User: The target is a non-heme iron oxygenase ferredoxin subunit from unclassified Nitrososphaerota, possibly just one domain of it.

Target sequence: MRGVAEWTRACGTGEAAEGSPTAVTCAGRRMVILREGDRVYAADAACTHADADLSGGFVAPGAGPGGEPGIRCPLHLSVFELGRGVPLNPPAERPVAVYPAKIDGDSVYVEA

Starting antibody Fv, with heavy (HC) and light (LC) chains each numbered sequentially: VH: EVKLLESGGGLVQPGGSQKLSCAASGFTFRKYFMSWVRQAPGKGLEWIGEISPYYGYTNYTPSLKDKFIISRDNAKNTLYLQMSKVRSEDTALYYCARLPIADEGYWGQGTTLTVSS VL: DIVMTQAAFSNPVTLGTSASISCRSSKSSLGEGYPGLLYWYLQKPGQSPQLLIYQLSKRASGVPDRFSSSGSGTDFTLRISRVEAEDVGVYYCAQLSQNLITFGGGTKLEIK

A model of the two together, with the target as the first chain:
């Protein structure tokens, strides 16, 4: 039931390595966490084209319109910018879901 | 049919600047990452970098990033490579390419830049 | 920094026999659960490069089944069964890693 979004602990801050996506299960959903310094981004783990695991993908810094990072899917190489989850190139055509995320103390929280 | 046609090569003096173009057709250009790759005479392929389809995010081979600027004009279906402070080592055949695509790769015929004395 | 190493020349082969071309990466491209992002290209004399193999072992469209590729860790091999005269050219391996494409130095296939 998702009537009210709640902040759920996704991982420790030290578990979210910079420069690579981190796989987590948060609020019963497979997600990826991407950390850039004090900023953190969260998205569904499944690429919308062929369900490849985005935690195996490659970071594309500054890919999004507001300077947000992206993740290049490791299977067919679509890049998803993590501001709105929009794919920048085919074959993916639909966005991945993105979630508000924050660092609070030594933990990463996601609002799902 | 995907077509990529490079132009703007030729003879350039050392220390000069040059801008290469690549005209694209046969696909929806604004939806694809585009790359530049060069090949010096008798040498192998060297990936220079890429540019994203929408927001102009660029990514370069680290040793080359201060020499090249990749840009695009989606209204004209054209990819550009701006070079500055060229040296004899920049003499090469410059390819426009749509890379990497999982089961496809498209390359132009290349345009030759020659840096003279 | 990733370096892809190839010998500059293959052993010369007789038409109709098999050839092997080796490529070694300074960093493994294989991730868990996904094929390596390793590619093979052929550049025939006077032509632009053409894609032969993607994702370590998959043949690109129109590439005959006498081309195959395998490998693990950092060592990769392209095999050409029943070599034909049209197979002459320079073979490049390439790796997509850390969002960068790195080509090997190329291996020239020679016919006896």
């Amino acid at each position: 039931m998702r009537g009210v979004a709640e902040w759920t602990r996704a991982c420790g801050t030290g578990e979210a390595a910079e420069g690579s996506p981190t796989a987590v299960t948060c609020a019963g959903r497979r997600m990826v966490i991407l950390r850039e310094g004090d900023r953190v981004y969260a998205a569904d783990a499944a690429c919308t084209h062929a369900d490849a695991d985005l935690s195996g993908g490659f970071v594309a810094p500054g890919a999004g319109p507001g300077g947000e990072p992206g993740i290049r899917c490791p299977l067919h190489l679509s890049v998803f910018e993590l501001g709105r989850g929009v794919p920048l190139n085919p074959p993916a055509e639909r966005p991945v879901a993105v979630y508000p995320a924050k660092i609070d103390g030594d933990s990463v929280y996601v609002e799902a | 049919e995907v077509k990529l046609l490079e132009s703007g090569g030729g003879l350039v003096q050392p220390g000069g600047s040059q801008k290469l173009s690549c005209a694209a057709s046969g696909f929806t250009f604004r939806k694809y990452f585009m790359s530049w790759v060069r090949q010096a005479p008798g040498k192998g392929l060297e990936w220079i970098g890429e540019i994203s389809p929408y927001y102009g995010y660029t990514n370069y081979t680290p040793s080359l990033k201060d020499k090249f600027i990749i840009s695009r004009d989606n209204a004209k279906n054209t990819l550009y490579l701006q070079m500055s402070k060229v040296r004899s080592e920049d003499t090469a055949l410059y390819y426009c390419a749509r890379l990497p695509i999982a089961d496809e790769g498209y390359w132009g015929q290349g345009t030759t830049l020659t840096v003279s004395s | 920094d990733i370096v892809m190493t190839q010998a500059a020349f293959s052993n010369p082969v007789t038409l109709g026999t098999s050839a092997s071309i080796s490529c070694r990466s300074s960093k493994s491209s294989l991730g868990e659960g996904y094929p390596g992002l390793l590619y093979w290209y052929l550049q025939k004399p006077g032509q632009s490069p053409q894609l032969l193999i993607y994702q370590l072992s998959k043949r690109a469209s129109g590439v005959p089944d006498r081309f195959s590729s395998s490998g693990s860790g950092t060592d990769f091999t392209l095999r050409i069964s029943r070599v034909e005269a049209e197979d002459v050219g320079v073979y490049y391996c390439a790796q997509l890693s850390q969002n960068l494409i790195t080509f090997g130095g190329g291996t020239k296939l020679e016919i006896k």

Reply: All structures and binding outcomes discussed here are computed, not measured.

User: What's the binding verdict on LC Y34->P together with LC Q98->N?

Reply: Unfavorable: weaker predicted binding. In CDR-L1, Y34 lies against target A52, D53 and P74 and hydrogen-bonds to the D53 backbone. Proline cannot donate that bond and sits by target G56 and F58 instead. Position 98 in CDR-L3 only grazes target F58 either way. Losing tyrosine is the likelier cause, though the mutations are not separated. The starting design remains the baseline, the best so far.

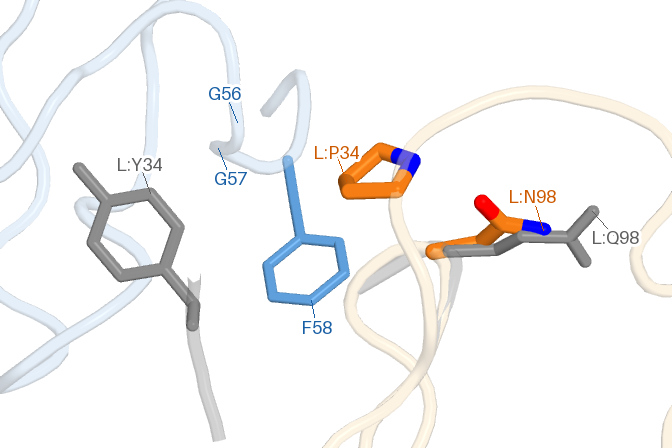
LC Y34->P and LC Q98->N near target G56 and F58, with the old binder overlaid on the new pose, old side chains gray, new ones orange and target residues blue. Dashes in these pictures mark polar contacts in a single prediction; the text follows the consensus of the predictions, so the two can differ.

User: Characterize the effect of HC P100->M on binding to the target.

Reply: Favorable: predicted binding improves. This CDR-H3 position trades proline's contact with target L77 for one with target R72, and LC L96 gains contact with target F58. Methionine's long, flexible side chain plausibly suits the hydrocarbon stretch of the arginine. M100 joins the baseline.

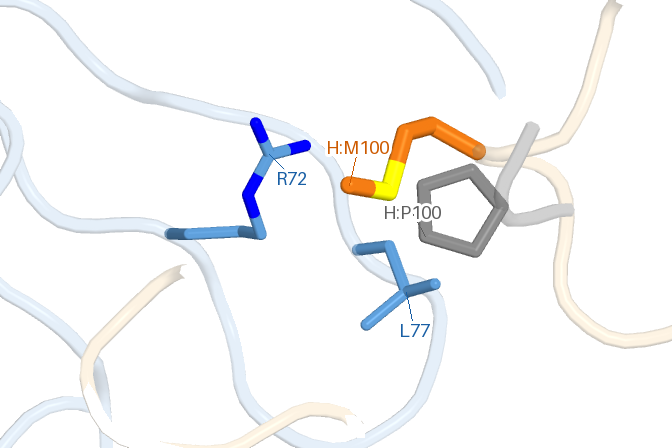
HC P100->M with target R72 and L77.

User: What's the likely effect of HC F33->L?

Reply: Likely a large loss in binding. The CDR-H1 phenylalanine spans target V79, L88 and N89, while leucine keeps only N89. Nearby contacts shift too: HC Y55 trades target G64 for E81, HC Y57 trades target P61 for L88, and HC M100 leaves target R72. The broad ring seems to cover this largely hydrophobic patch and hold its neighbors in place. F33 stays.

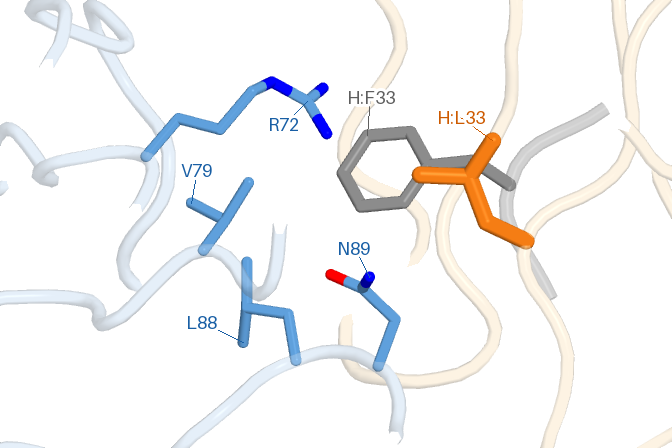
HC F33->L with target R72, V79, L88 and N89.

User: What's the verdict on HC A102->P?

Reply: Favorable: stronger predicted binding. Alanine in CDR-H3 rests against target H76, and proline reaches both H76 and L77. Its ring adds nonpolar surface and restricts the backbone, which may steady the loop in its bound shape. The baseline now carries M100 and P102.

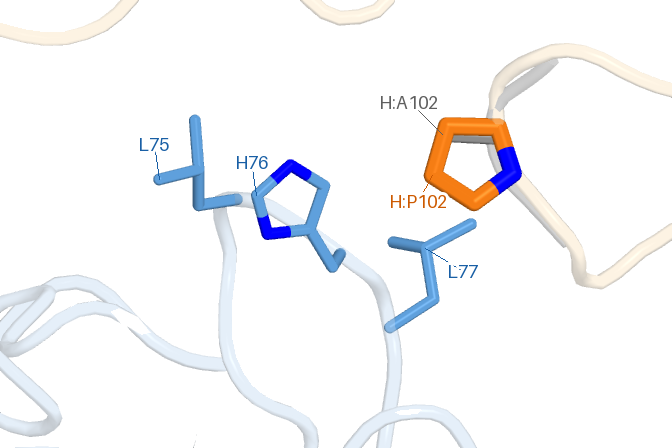
HC A102->P with target L75, H76 and L77.

User: How would you characterize HC Y55->L?

Reply: Unfavorable: binding is predicted to suffer. In CDR-H2, tyrosine bridges the target's G64 and P65 loop and target L88. Leucine holds the loop but loses L88, suggesting that hydrophobic character alone is not enough to span the two. The baseline keeps Y55.

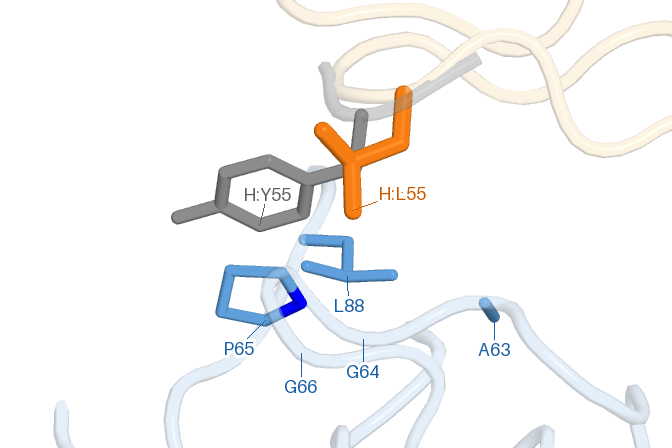
HC Y55->L with target G64, P65 and L88.

User: What's the likely effect of HC K31->W with LC L96->Y?

Reply: Likely a large loss in binding. Position 31 in CDR-H1 only skims target L88, N89 and P90, as lysine or tryptophan. In CDR-L3, L96 meets target F58 and L77, but tyrosine retains only L77. LC N99 also moves off target F58 and against R72. Tyrosine may be too bulky here, although the tryptophan could contribute. Neither is kept.

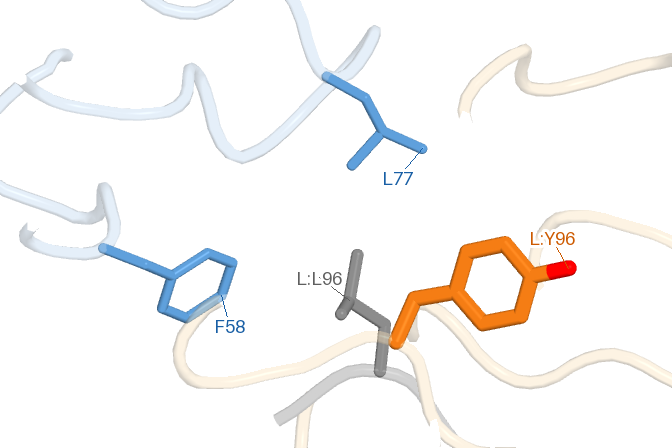
LC L96->Y with target F58 and L77.

User: What's the binding verdict on LC L30->S?

Reply: Indifferent: no real change is predicted. Neither leucine nor serine at this CDR-L1 position makes lasting contact with the target, so exchanging a nonpolar side chain for a small polar one probably goes unnoticed at the interface. The baseline is unchanged.

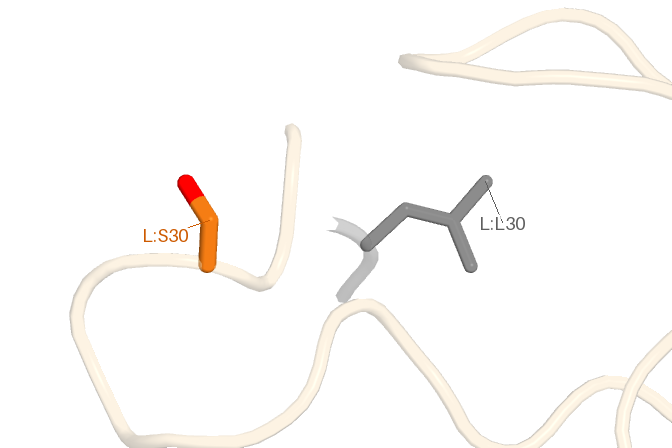
LC L30->S with the old binder overlaid on the new pose and no target residue near enough to draw.

User: Characterize the effect of LC S97->I.

Reply: Neutral: predicted binding is essentially unaltered. Serine at this CDR-L3 position just brushes target F58, and isoleucine does no more. Extra hydrophobic bulk apparently adds little unless it settles against the target. S97 stays.

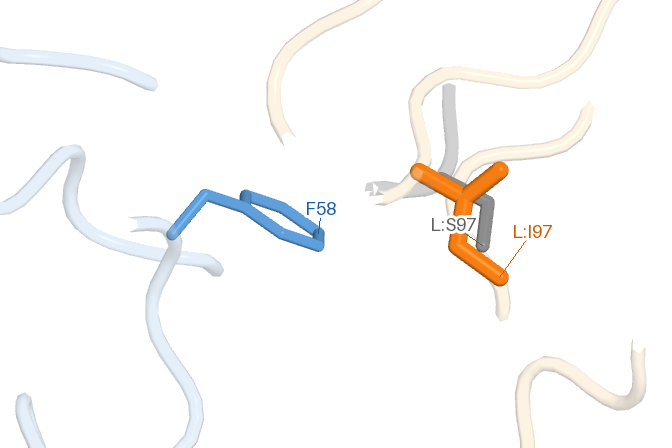
LC S97->I with target F58.

User: What's the likely effect of LC L96->V?

Reply: Likely no real change in binding. The shorter valine gives up target L77 but still meets target F58. Tyrosine, in the earlier double mutant, did the reverse, which hints that F58 is the more important partner for this position. With no gain, the baseline keeps L96.

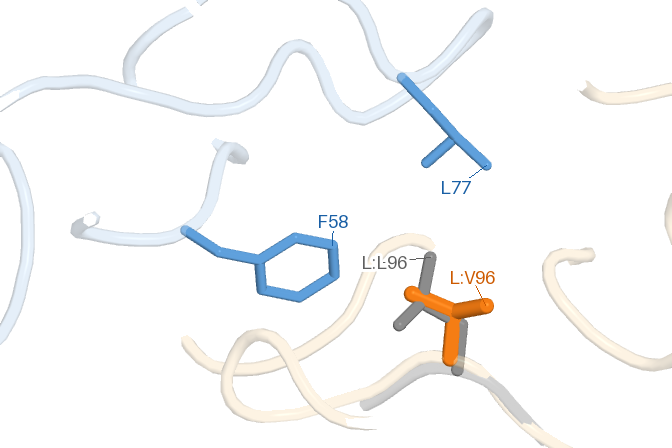
LC L96->V with target F58 and L77.

User: What's the verdict on LC N99->F?

Reply: Unfavorable: much weaker predicted binding. The CDR-L3 asparagine lies against target F58 and hydrogen-bonds to target R72. Phenylalanine loses both and makes only glancing contact with target V59. Its ring has no counterpart to the amide oxygen that can accept a bond from arginine, which probably explains much of the loss. N99 stays.

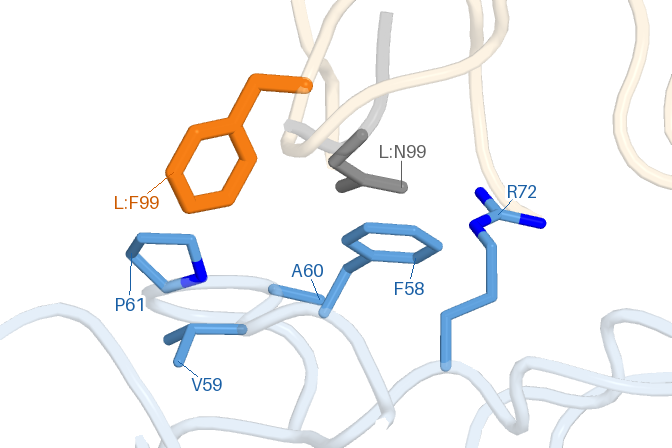
LC N99->F with target F58, V59, A60, P61 and R72.

User: Characterize LC Y34->R combined with LC L96->A.

Reply: Unfavorable: predicted binding suffers badly. Y34 in the baseline covers target A52, D53, P74 and L75 and bonds to the D53 backbone. Arginine abandons all that for target F58 and a hydrogen bond to the G56 backbone, much the same place that proline occupied. Meanwhile, alanine at 96 scarcely reaches target F58 or L77. Either loss could matter, and neither mutation is kept.

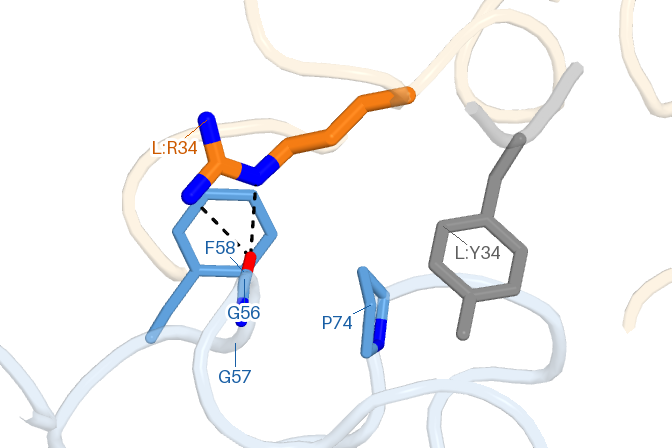
LC Y34->R near target G56, F58 and P74, with the old binder overlaid on the new pose.

User: What's the likely effect of HC P102->S?

Reply: Likely a large loss in binding. Proline sits snugly against target H76 and L77, whereas serine only skims them and L75. HC P53 picks up target L88, but that does not compensate. Taken with the earlier alanine, this suggests the position prefers a rigid, nonpolar residue. P102 stays.

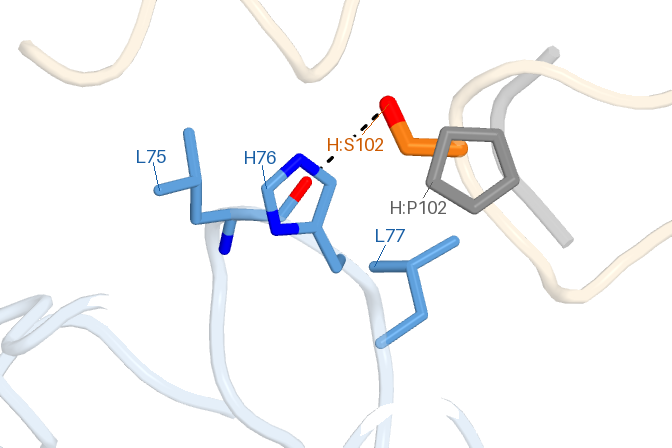
HC P102->S with target L75, H76 and L77.

User: What's the binding verdict on LC N99->L?

Reply: Unfavorable: far weaker binding is predicted. Leucine is close to asparagine in size and makes contact with target F58, A60 and R72, but it cannot hydrogen-bond to R72. LC Y34 also loses target L75. Leucine and phenylalanine both lack the amide, so the polar bond appears to matter more than filling the space. The baseline keeps N99.

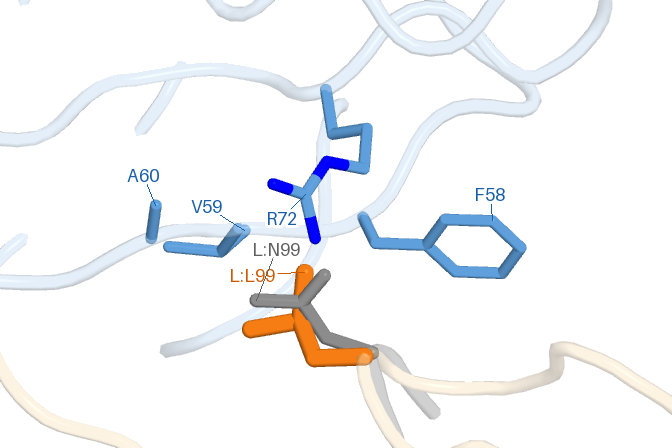
LC N99->L with target F58, V59, A60 and R72.

User: Characterize the effect of HC E50->N with HC P102->S.

Reply: Unfavorable: predicted binding suffers greatly. In the baseline, E50 in CDR-H2 forms a salt bridge with target R72, and P102 meets target H76 and L77. The mutant's placement on the target is too uncertain to describe new contacts. Neutral asparagine cannot form a salt bridge, but serine at 102 causes a large predicted loss alone, so the cost of changing E50 is unresolved. Neither is kept.

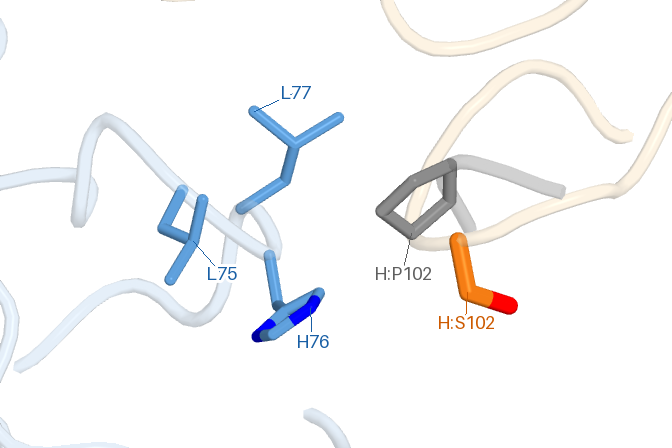
HC P102->S near target L75, H76 and L77, with the mutant overlaid on the earlier design's pose.

User: What's the likely effect of HC Y55->W?

Reply: Likely a loss in binding. Like leucine, tryptophan keeps target G64 and P65 but loses L88. Since a smaller and a larger side chain give up the same contact, tyrosine's particular shape seems to be what bridges these loops. Y55 stays.

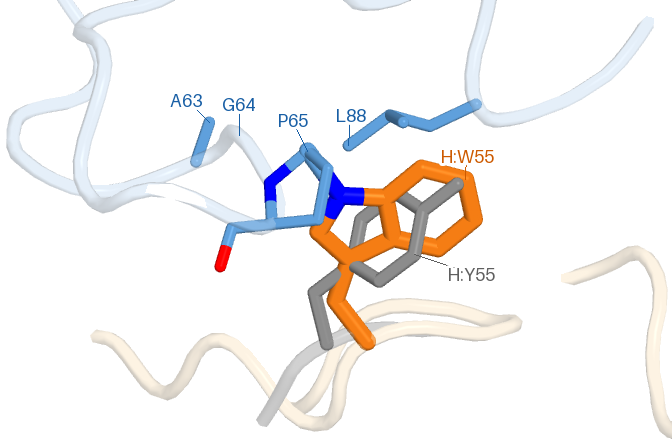
HC Y55->W with target A63, G64, P65 and L88.

User: What's the verdict on HC Y32->I?

Reply: Indifferent: predicted binding is about the same. The CDR-H1 tyrosine rests on target P90, while isoleucine has no stable partner. HC P53 gains target N89, and HC Y57 exchanges target P61 for L88. Either the P90 contact is worth little or these shifts offset its loss. The baseline keeps Y32.

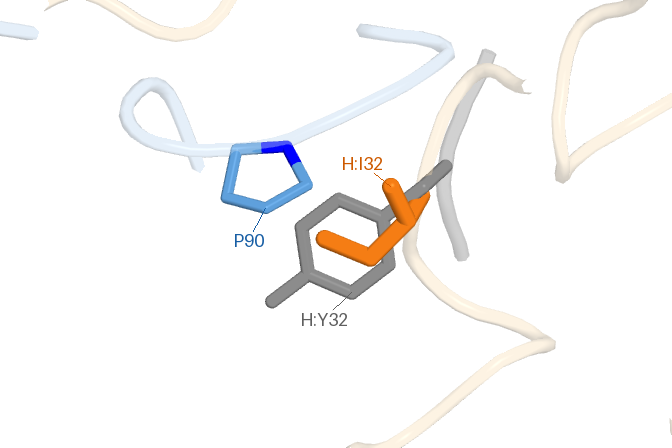
HC Y32->I with target P90.

User: Characterize the effect of HC Y54->T with HC I101->Q.

Reply: Favorable: predicted binding improves. Position 54 in CDR-H2 only grazes target L88 before and after. In CDR-H3, I101 has no lasting target contact, but glutamine hydrogen-bonds to target N89 and the P90 backbone. HC P53 also gains target L88, while LC Y34 loses target L75. The new bonds are the likeliest source of the gain, though neither mutation is tested alone. Both join the baseline.

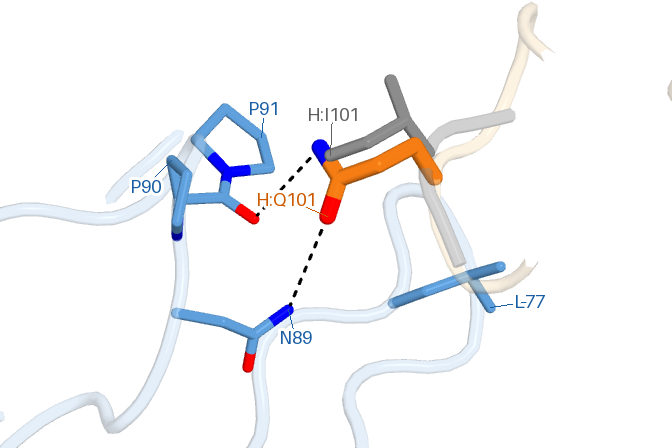
HC I101->Q with target L77, N89, P90 and P91.

User: Which design is best overall?

Reply: This latest baseline, carrying HC Y54->T, P100->M, I101->Q and A102->P with the LC unchanged. It is predicted to bind far better than the start, and its interface is modelled with confidence.

Final sequence: VH: EVKLLESGGGLVQPGGSQKLSCAASGFTFRKYFMSWVRQAPGKGLEWIGEISPTYGYTNYTPSLKDKFIISRDNAKNTLYLQMSKVRSEDTALYYCARLMQPDEGYWGQGTTLTVSS VL: DIVMTQAAFSNPVTLGTSASISCRSSKSSLGEGYPGLLYWYLQKPGQSPQLLIYQLSKRASGVPDRFSSSGSGTDFTLRISRVEAEDVGVYYCAQLSQNLITFGGGTKLEIK

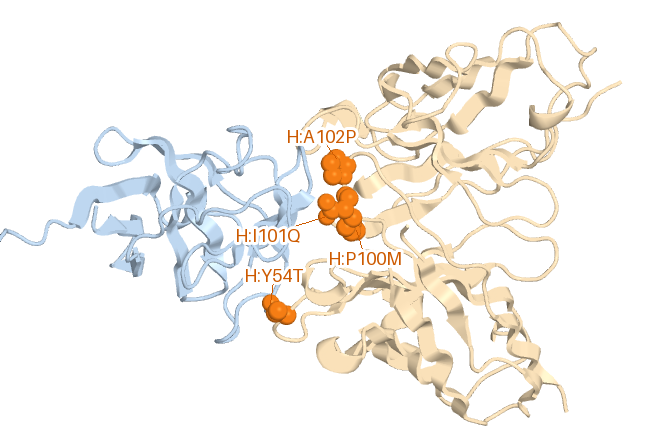
The whole final complex, with the target pale blue, the binder pale orange and side chains that differ from the start as orange spheres.

User: What does this target want from a binder?

Reply: The predictions favor varied chemistry around target R72: a hydrogen-bonding amide at LC 99 and methionine lying alongside at HC 100. The acidic HC E50 adds a salt bridge, though its worth is not isolated. Elsewhere in CDR-H3, they favor proline at HC 102 against target H76 and, probably, glutamine at HC 101 bonding to target N89 and P90.

They also favor aromatic rings that fit their sites: HC F33 across target V79, L88 and N89, and HC Y55 between the target's G64 and P65 loop and L88. LC Y34 beside target D53 and P74 looks worth keeping, although that evidence comes from double mutants. LC 96 suits a medium nonpolar side chain, leucine or valine, against target F58.

The predictions argue against hydrophobic replacements at LC 99, leucine at HC 33, serine at HC 102, and leucine or tryptophan at HC 55. Tyrosine and alanine at LC 96 are suspect too. LC 30, LC 97 and HC 32 tolerate the mutations tried but show no predicted gain.